Designing a minibinder against thioredoxin

The target is thioredoxin from Paracandidimonas soli.

Target sequence: MPFFDATERTDRLSLHLTQHPGSPIVACYCAAWCNTCAGYRKDFERLSQDWPDHAFVWIDIEERPELLGDEDIENFPTLLLQNADKTLFFGILQPHIQHLQGLLQRGEALAPVSSAPRLRDWLSEA

Starting binder sequence: GPLEPLTAKEIAELRNNDPRWFRRKVNKVLEELEEEGKEITVESIRAKFAGSHALREVFDKFLKKVRSQ

In silico complex, binder last:
Amino acid sequence: MPFFDATERTDRLSLHLTQHPGSPIVACYCAAWCNTCAGYRKDFERLSQDWPDHAFVWIDIEERPELLGDEDIENFPTLLLQNADKTLFFGILQPHIQHLQGLLQRGEALAPVSSAPRLRDWLSEA
Amino acid sequence: GPLEPLTAKEIAELRNNDPRWFRRKVNKVLEELEEEGKEITVESIRAKFAGSHALREVFDKFLKKVRSQ
């Protein structure tokens, strides 16, 4: 399953989504200075192996603030789950990977969210 | 102590403390405390950050830097 670190480059991720337009995005907004983020990243990368149809994306908000857009976050980790059409989740999770796994298992049963980063749009235009 | 007001110098340093994410949050908190008529103290700032481990971590590092020197 592709894991993408968006810190230095987004071209591989954008190409992947062009080649796989139905792939849901699982993005984690974090920061390198945050110790909780370092531990969570390992679990996030590991989980991506269990979800081969999803693009797992790691975003450092200090290096790539444009990928968060105008949204504001209060704590880390903050997760974004988007399928091709809708945002299914945007919010803070406790830094225990089982919470993210639970969200992914619910999938499209989650109620859509109207206020979230337009990450898929950004990636399609970059 | 935690109930004493931060000095003007400490407040100026706090408003400019890295990272950028923290600066935006702390400046909003300082504006909120002023609007509420509350003193800017370690305790009043920590109360505003109670829901975020990330904000508390950065603030505690800041205090160690400016008050241990």
């Amino acid at each position: 399953m592709p894991f993408f670190d968006a810190t230095e480059r987004t071209d591989r991720l954008s190409l992947h989504l062009t080649q796989h337009p139905g792939s849901p995005i699982v993005a984690c907004y974090c920061a390198a200075w945050c110790n909780t983020c370092a531990g969570y990243r390992k679990d996030f990368e590991r989980l991506s192996q269990d979800w081969p149809d999803h693009a797992f994306v790691w975003i450092d908000i200090e290096e790539r603030p444009e990928l968060l857009g105008d949204e504001d976050i209060e704590n880390f980790p903050t997760l974004l789950l988007q399928n091709a059409d809708k945002t299914l989740f945007f919010g803070i999770l406790q830094p225990h990977i089982q919470h993210l796994q639970g969200l992914l298992q619910r999938g499209e049963a989650l109620a859509p969210v109207s206020s979230a980063p337009r990450l898929r749009d950004w990636l399609s235009e970059a | 102590g935690p109930l004493e007001p931060l000095t003007a110098k400490e407040i100026a340093e706090l408003r400019n403390n890295d990272p950028r994410w923290f600066r935006r949050k702390v400046n909003k908190v300082l504006e909120e405390l002023e609007e509420e008529g509350k003193e800017i103290t370690v305790e009043s700032i920590r109360a505003k950050f109670a829901g975020s481990h990330a904000l508390r971590e950065v603030f505690d590092k800041f205090l160690k830097k400016v008050r241990s020197q």

All structures and outcomes described here are computed predictions, and none has been checked by measurement.

1. Q: Would you expect changing the binder's arginine 20 to isoleucine and lysine 25 to asparagine to help it engage the target? A: No, it should hinder engagement, so the starting design stays. Arg20 hydrogen-bonds to the backbone of target Glu62, while Lys25 forms salt bridges with target Asp72 and Glu74. The variant cannot be placed reliably. Removing positive charge opposite an acidic surface is a plausible cause, though either edit could be responsible.

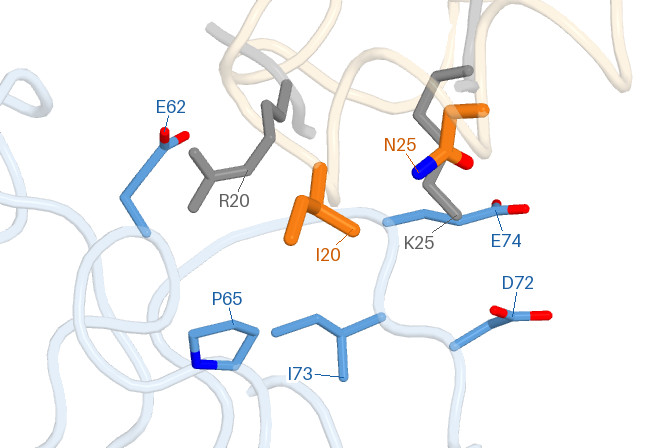
Arginine 20 to isoleucine and lysine 25 to asparagine beside target Glu62, Asp72 and Glu74, with old side chains gray, new ones orange and target residues blue. Throughout, dashed lines are the polar contacts of just the one model drawn; only those that persist from model to model count as bonds in the text.

2. Q: What is the binding consequence of arginine 20 to proline with leucine 55 to phenylalanine? A: Predicted binding is reduced, and the complex is uncertain. Proline cannot donate Arg20's hydrogen bond to target Glu62, and it constrains the binder's backbone. Binder Leu55 only grazes target Glu74, so a larger ring may have little to gain there.

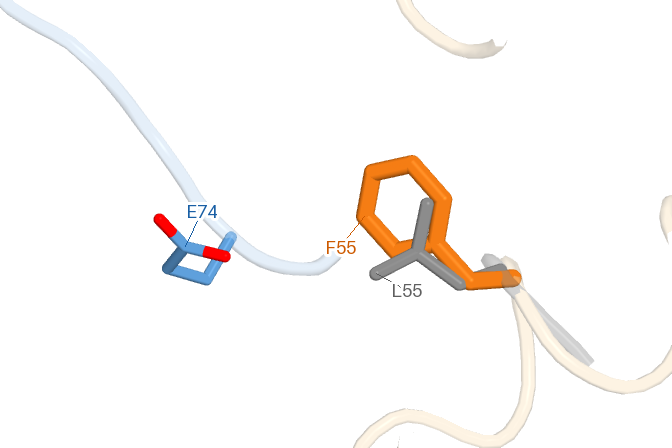
Leucine 55 to phenylalanine near target Glu74, overlaid on the earlier design's pose.

3. Q: Is complex formation favoured or disfavoured by histidine 53 to methionine? A: Disfavoured, according to the prediction. Binder His53 rests against target Thr36 and Asn75, hydrogen-bonding to Asn75 and the backbone of Phe76. No dependable arrangement emerges with methionine, which offers bulk but lacks the ring nitrogens that probably suit this polar spot.

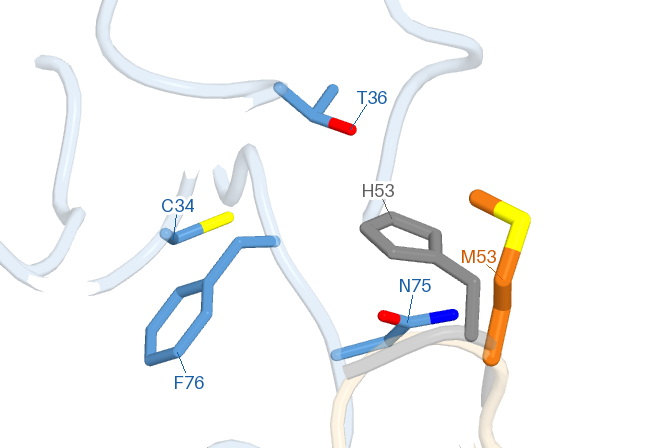
Histidine 53 to methionine among target Thr36, Asn75 and Phe76.

4. Q: Should proline 19 to glutamate with glutamate 43 to lysine help the binder engage? A: Yes, it should help, and both edits are carried forward. Like the proline, Glu19 lies against target Trp33, and it also touches target Glu62 despite their like charges. Binder Arg20 gains hydrogen bonds to target Glu62 and Glu63 and packing against Pro65, while binder Lys25 loses its packing on target Glu74. Freeing the loop from proline may let Arg20 settle better, but Lys43, which makes no lasting target contact, could also contribute.

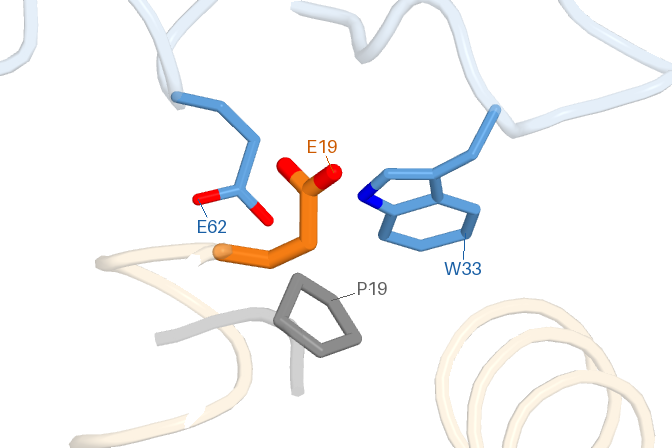
Proline 19 to glutamate beside target Trp33 and Glu62.

5. Q: How does binding respond to arginine 20 to glycine with alanine 54 to valine? A: It is predicted to fall sharply against the best design so far. Glycine removes a side chain lying along target Glu62, Glu63 and Pro65, and valine adds a branch where Ala54 fits against target Trp33 and Phe76. Lost contact and crowding are both plausible, but there is no trustworthy complex to inspect.

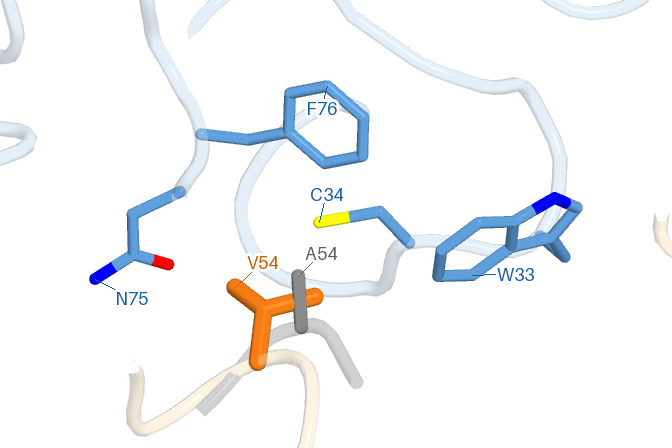
Alanine 54 to valine among target Trp33, Asn75 and Phe76.

6. Q: Does glutamate 57 to arginine favour or disfavour the complex? A: The modelled complex is strongly disfavoured, and its geometry is unresolved. Binder Glu57 sits against target Cys34 and Asn35, hydrogen-bonding to both the backbone and side chain of Asn35. Arginine's side chain donates hydrogen bonds where glutamate's accepts them, so it probably cannot stand in.

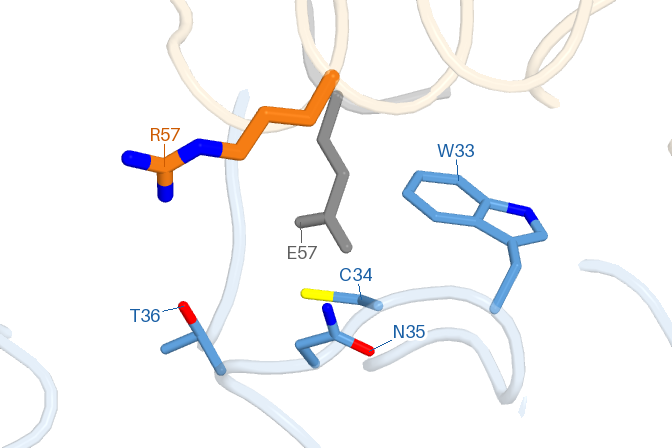
Glutamate 57 to arginine near target Cys34 and Asn35, overlaid on the earlier design's pose.

7. Q: Would you expect valine 29 to alanine to aid engagement? A: Yes, it should, and this becomes the best design so far. Neither side chain, in the binder's second helix, keeps contact with the target, so the contacts do not explain the gain.

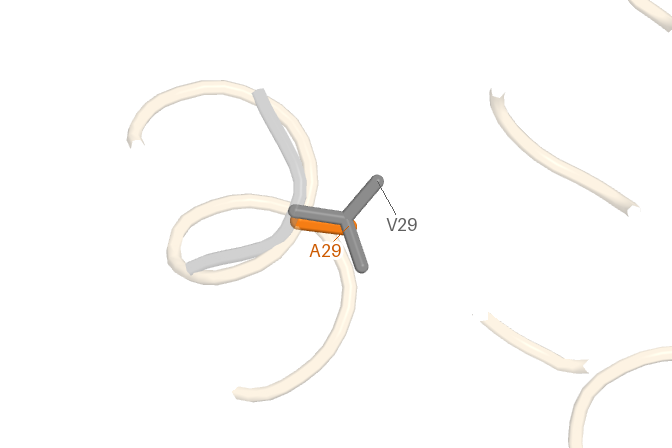
Valine 29 to alanine, with no target residue near enough to draw.

8. Q: What happens to binding with glutamate 57 to arginine and lysine 61 to glutamate? A: Expected binding is greatly reduced, with no clear docking position. Both original residues hydrogen-bond to target Asn35, and Lys61 also reaches the backbone of target Trp33. Arg57 is already costly alone, and restoring the net charge of the binder's fourth helix does not rescue it.

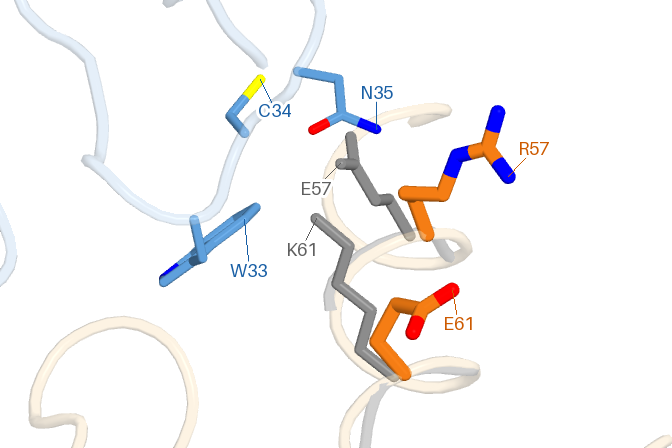
Glutamate 57 to arginine and lysine 61 to glutamate near target Trp33 and Asn35, overlaid on the earlier design's pose.

9. Q: Is complex formation favoured or disfavoured by glutamate 57 to glutamine? A: Strongly disfavoured in the prediction, which leaves the binder's placement in doubt. Glutamine keeps roughly the same shape but exchanges a charged carboxylate for a neutral amide. This suggests that the hydrogen bonds to target Asn35 depend on the carboxylate itself.

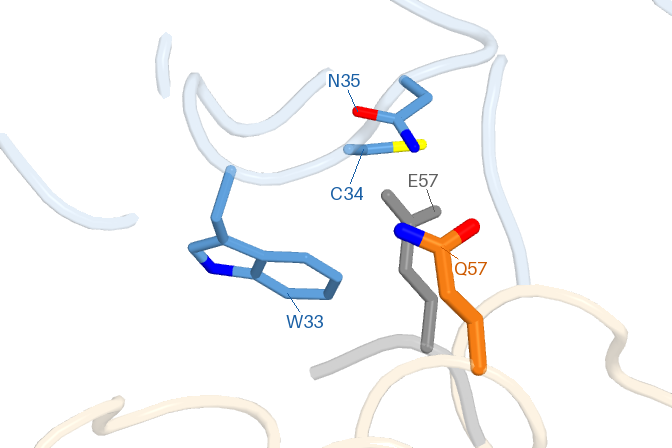
Glutamate 57 to glutamine beside target Cys34 and Asn35.

10. Q: Should glutamate 19 to aspartate with phenylalanine 22 to tryptophan help engagement? A: No, it should hinder it severely. Binder Glu19 touches target Trp33 and Glu62, and the backbone of binder Phe22 hydrogen-bonds to that same Glu62. Shortening one side chain and enlarging the other may unsettle this stretch, though the variant's structure is too uncertain to tell.

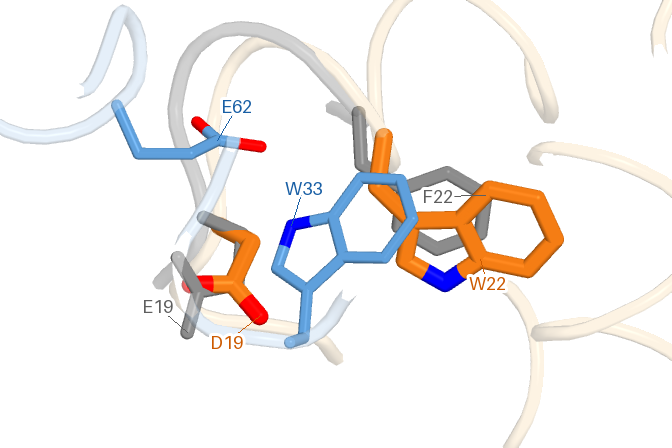
Glutamate 19 to aspartate and phenylalanine 22 to tryptophan beside target Trp33 and Glu62.

11. Q: What is the binding consequence of alanine 54 to leucine with glutamate 57 to tyrosine? A: Much weaker predicted binding, without a credible bound arrangement. Leucine may overfill the space beside target Trp33 and Phe76, while tyrosine removes the carboxylate facing target Asn35. Either could account for the loss.

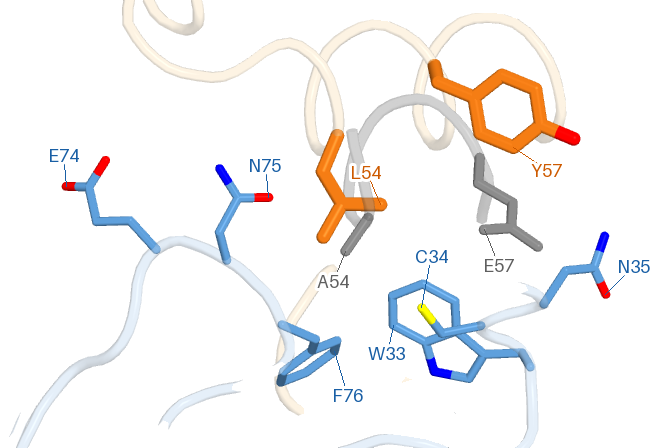
Alanine 54 to leucine and glutamate 57 to tyrosine among target Trp33, Asn35 and Phe76.

12. Q: Do glutamate 19 to phenylalanine and valine 58 to lysine favour or disfavour the complex? A: They are predicted to favour it strongly, and both are carried forward. Phe19 still touches target Trp33 and Glu62, now offering an aromatic ring and no repelling charge. Lys58 lies against Trp33 as valine did, while binder Lys61 loses its bond to that residue's backbone. Relief of repulsion, aromatic packing and a cation near tryptophan may all help, but the edits' shares cannot be separated.

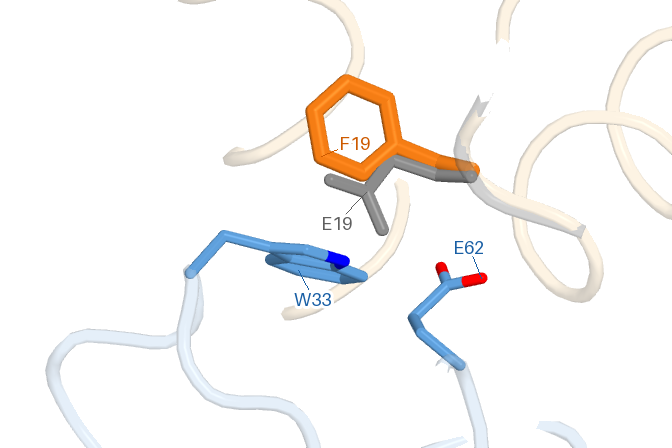
Glutamate 19 to phenylalanine beside target Trp33 and Glu62.

13. Q: Would you expect alanine 54 to valine with glutamate 57 to tyrosine to help? A: No, engagement should suffer greatly. Val54 still touches target Trp33 and Phe76, but its backbone no longer bonds to Asn75. Tyr57 hydrogen-bonds to target Asn35 yet loses the hold on its backbone. Binder Ser52 and His53 also lose packing, which suggests that extra bulk displaces this segment.

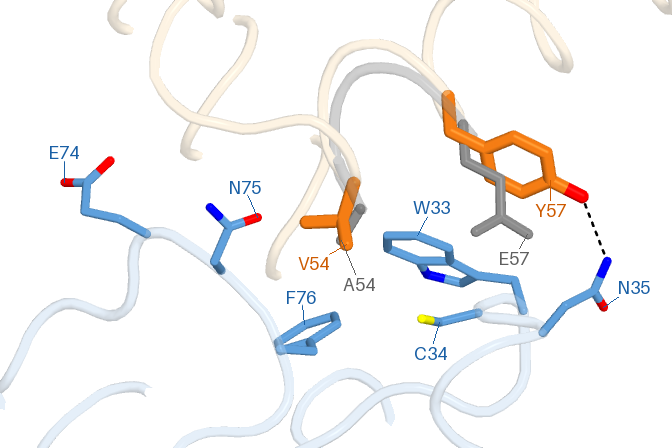
Alanine 54 to valine and glutamate 57 to tyrosine among target Trp33, Asn35 and Asn75.

14. Q: How does binding respond to lysine 25 to valine? A: Computed binding drops steeply. Lys25 pairs with target Asp72 and Glu74 and hydrogen-bonds to the backbone of Ile73, whereas the short, uncharged valine keeps none of these. Binder Trp21 and Glu57 also lose bonds to the target's backbone, so the lysine may help position the wider interface.

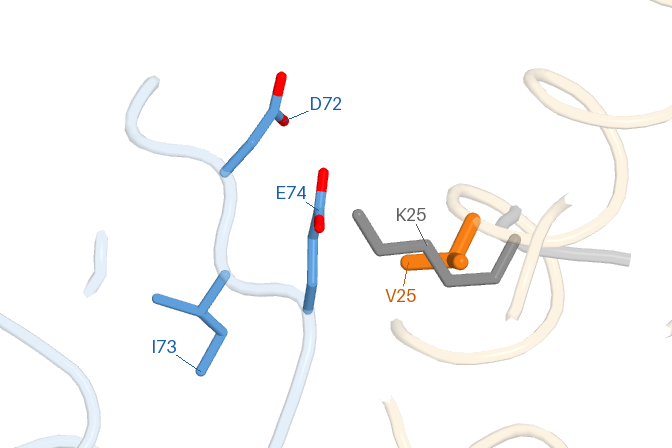
Lysine 25 to valine opposite target Asp72, Ile73 and Glu74.

15. Q: Is complex formation favoured or disfavoured by glycine 51 to aspartate with lysine 58 to methionine? A: Heavily disfavoured, as modelled. Binder position 51 only brushes target Asn75 in either form, and Met58 stays against target Trp33. Binder Arg20 loses its bond to target Glu63, while binder Lys61 regains its bond to Trp33. These shifts hardly explain so large a fall; the loop glycine's flexibility or the lysine's charge may matter.

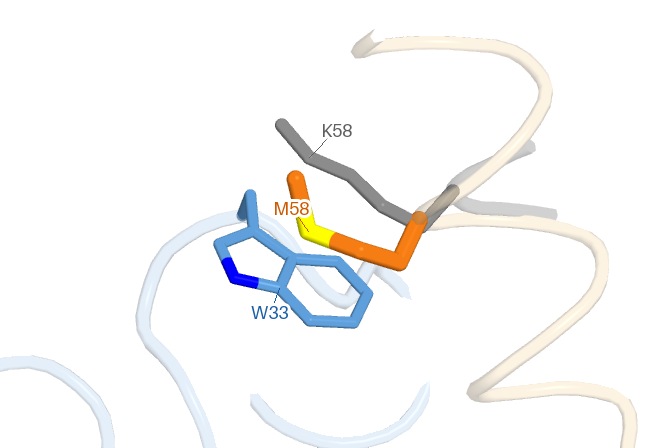
Lysine 58 to methionine beside target Trp33.

16. Q: Should alanine 54 to glutamate with leucine 55 to phenylalanine help the binder engage? A: No, it should be a major hindrance. Glu54 gains a hydrogen bond to target Thr36 but leaves Trp33, and Phe55 finds no lasting partner. Binder His53 loses packing against target Thr36 and Asn75, as does binder Trp21 against target Glu74. The new bond apparently cannot pay for a poorer fit.

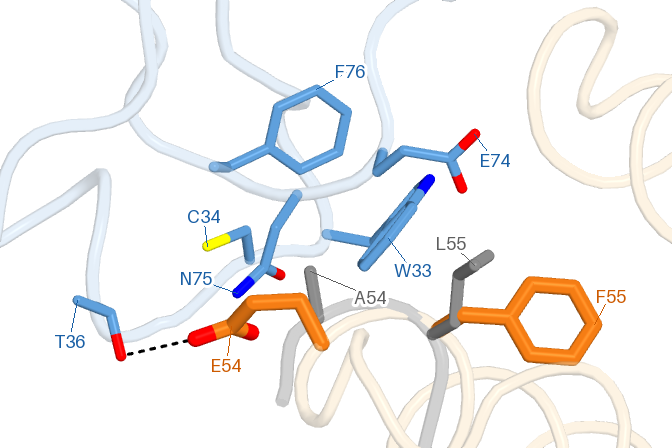
Alanine 54 to glutamate and leucine 55 to phenylalanine among target Trp33, Thr36, Glu74 and Phe76.

17. Q: What happens to binding with lysine 25 to serine? A: It is predicted to weaken greatly. Serine loses the links to target Asp72, Ile73 and Glu74. Elsewhere, binder Phe19 leaves target Trp33, and binder Arg20 trades its bonds with target Glu62 for the backbone of Gly69. A new salt bridge from binder Lys58 to Glu62 does not compensate. Since serine and valine both fare badly, position 25 probably needs reach and positive charge.

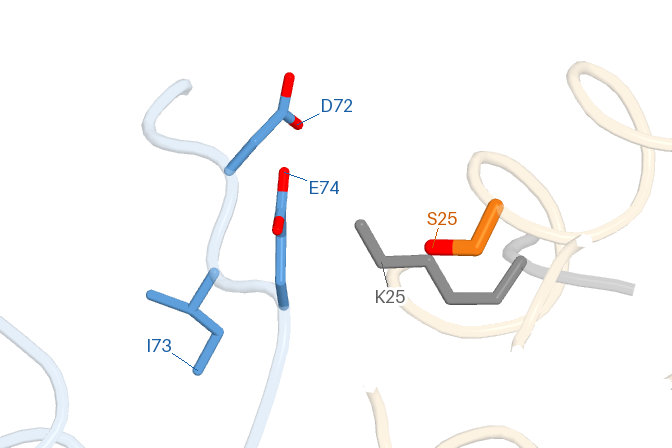
Lysine 25 to serine opposite target Asp72, Ile73 and Glu74.

18. Q: Does arginine 24 to lysine favour or disfavour the complex? A: Neither; predicted formation is about the same, and the best design so far keeps Arg24. Its salt bridge with target Asp72 disappears with lysine. That bridge seems dispensable, perhaps because binder Lys25 already engages the same aspartate.

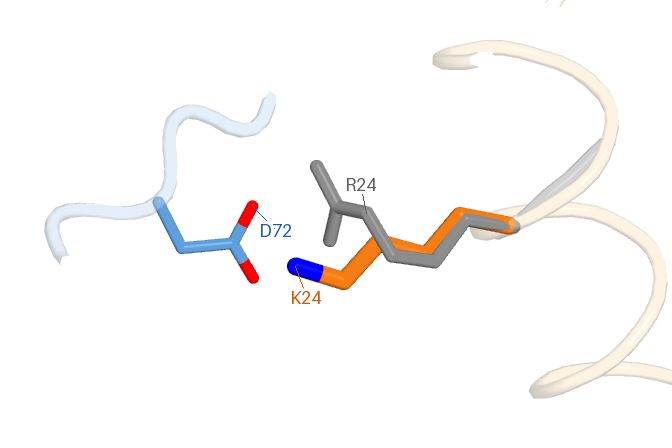
Arginine 24 to lysine near target Asp72.

19. Q: Would you expect arginine 20 to leucine with tryptophan 21 to leucine to aid engagement? A: No, it should impair it greatly. Leu20 still touches target Pro65 but loses the bonds to the backbones of Glu62 and Glu63. Leu21 stays against target Ile61 and Phe76 but gives up Trp33, Ile73 and Glu74, including the hydrogen bond to Ile73. Leucine offers neither the donors nor the broad ring, which probably explains the loss, though neither edit is tested alone.

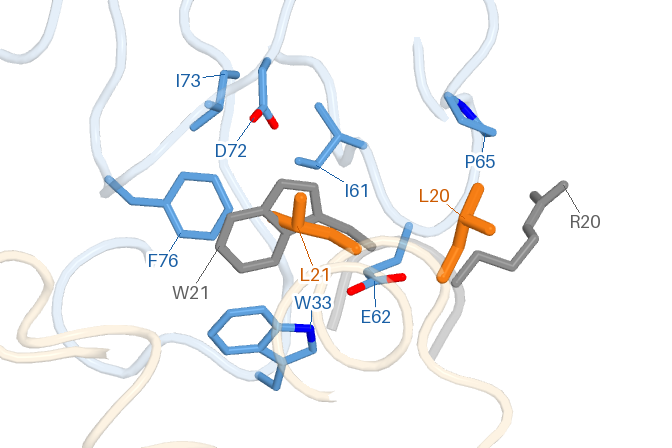
Arginine 20 to leucine and tryptophan 21 to leucine among target Trp33, Ile61, Glu62, Pro65 and Ile73.

The best design overall is variant 12, predicted to bind far better than the start. Its net edits are proline 19 to phenylalanine, valine 29 to alanine, glutamate 43 to lysine and valine 58 to lysine.

Final binder sequence: GPLEPLTAKEIAELRNNDFRWFRRKVNKALEELEEEGKEITVKSIRAKFAGSHALREKFDKFLKKVRSQ

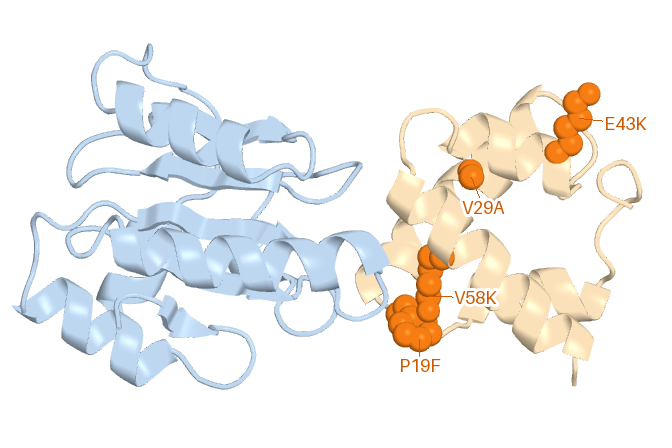
The whole final complex, with the target pale blue, the binder pale orange and side chains that differ from the start as orange spheres.

What does this target want from a binder? The predictions favour covering its Trp33 and Phe76 with a broad tryptophan at binder position 21 and a small alanine at 54, with Phe19 and Lys58, favoured as a pair, also against Trp33. They favour precise polar partners around that patch: a long, positive side chain at 25 for target Asp72 and Glu74, a carboxylate at 57 for target Asn35, and histidine at 53 for target Asn75 and the Phe76 backbone. Binder Arg20 appears useful along the backbone of target Glu62 and Glu63, and alanine is preferred to valine at binder position 29 for reasons the contacts do not reveal.

The predictions argue most directly against shortening and neutralising binder Lys25, removing the negative charge of Glu57 or making His53 nonpolar. Enlarging binder Ala54 and replacing Arg20 or Trp21 also look unwise, though that evidence comes only from combined edits.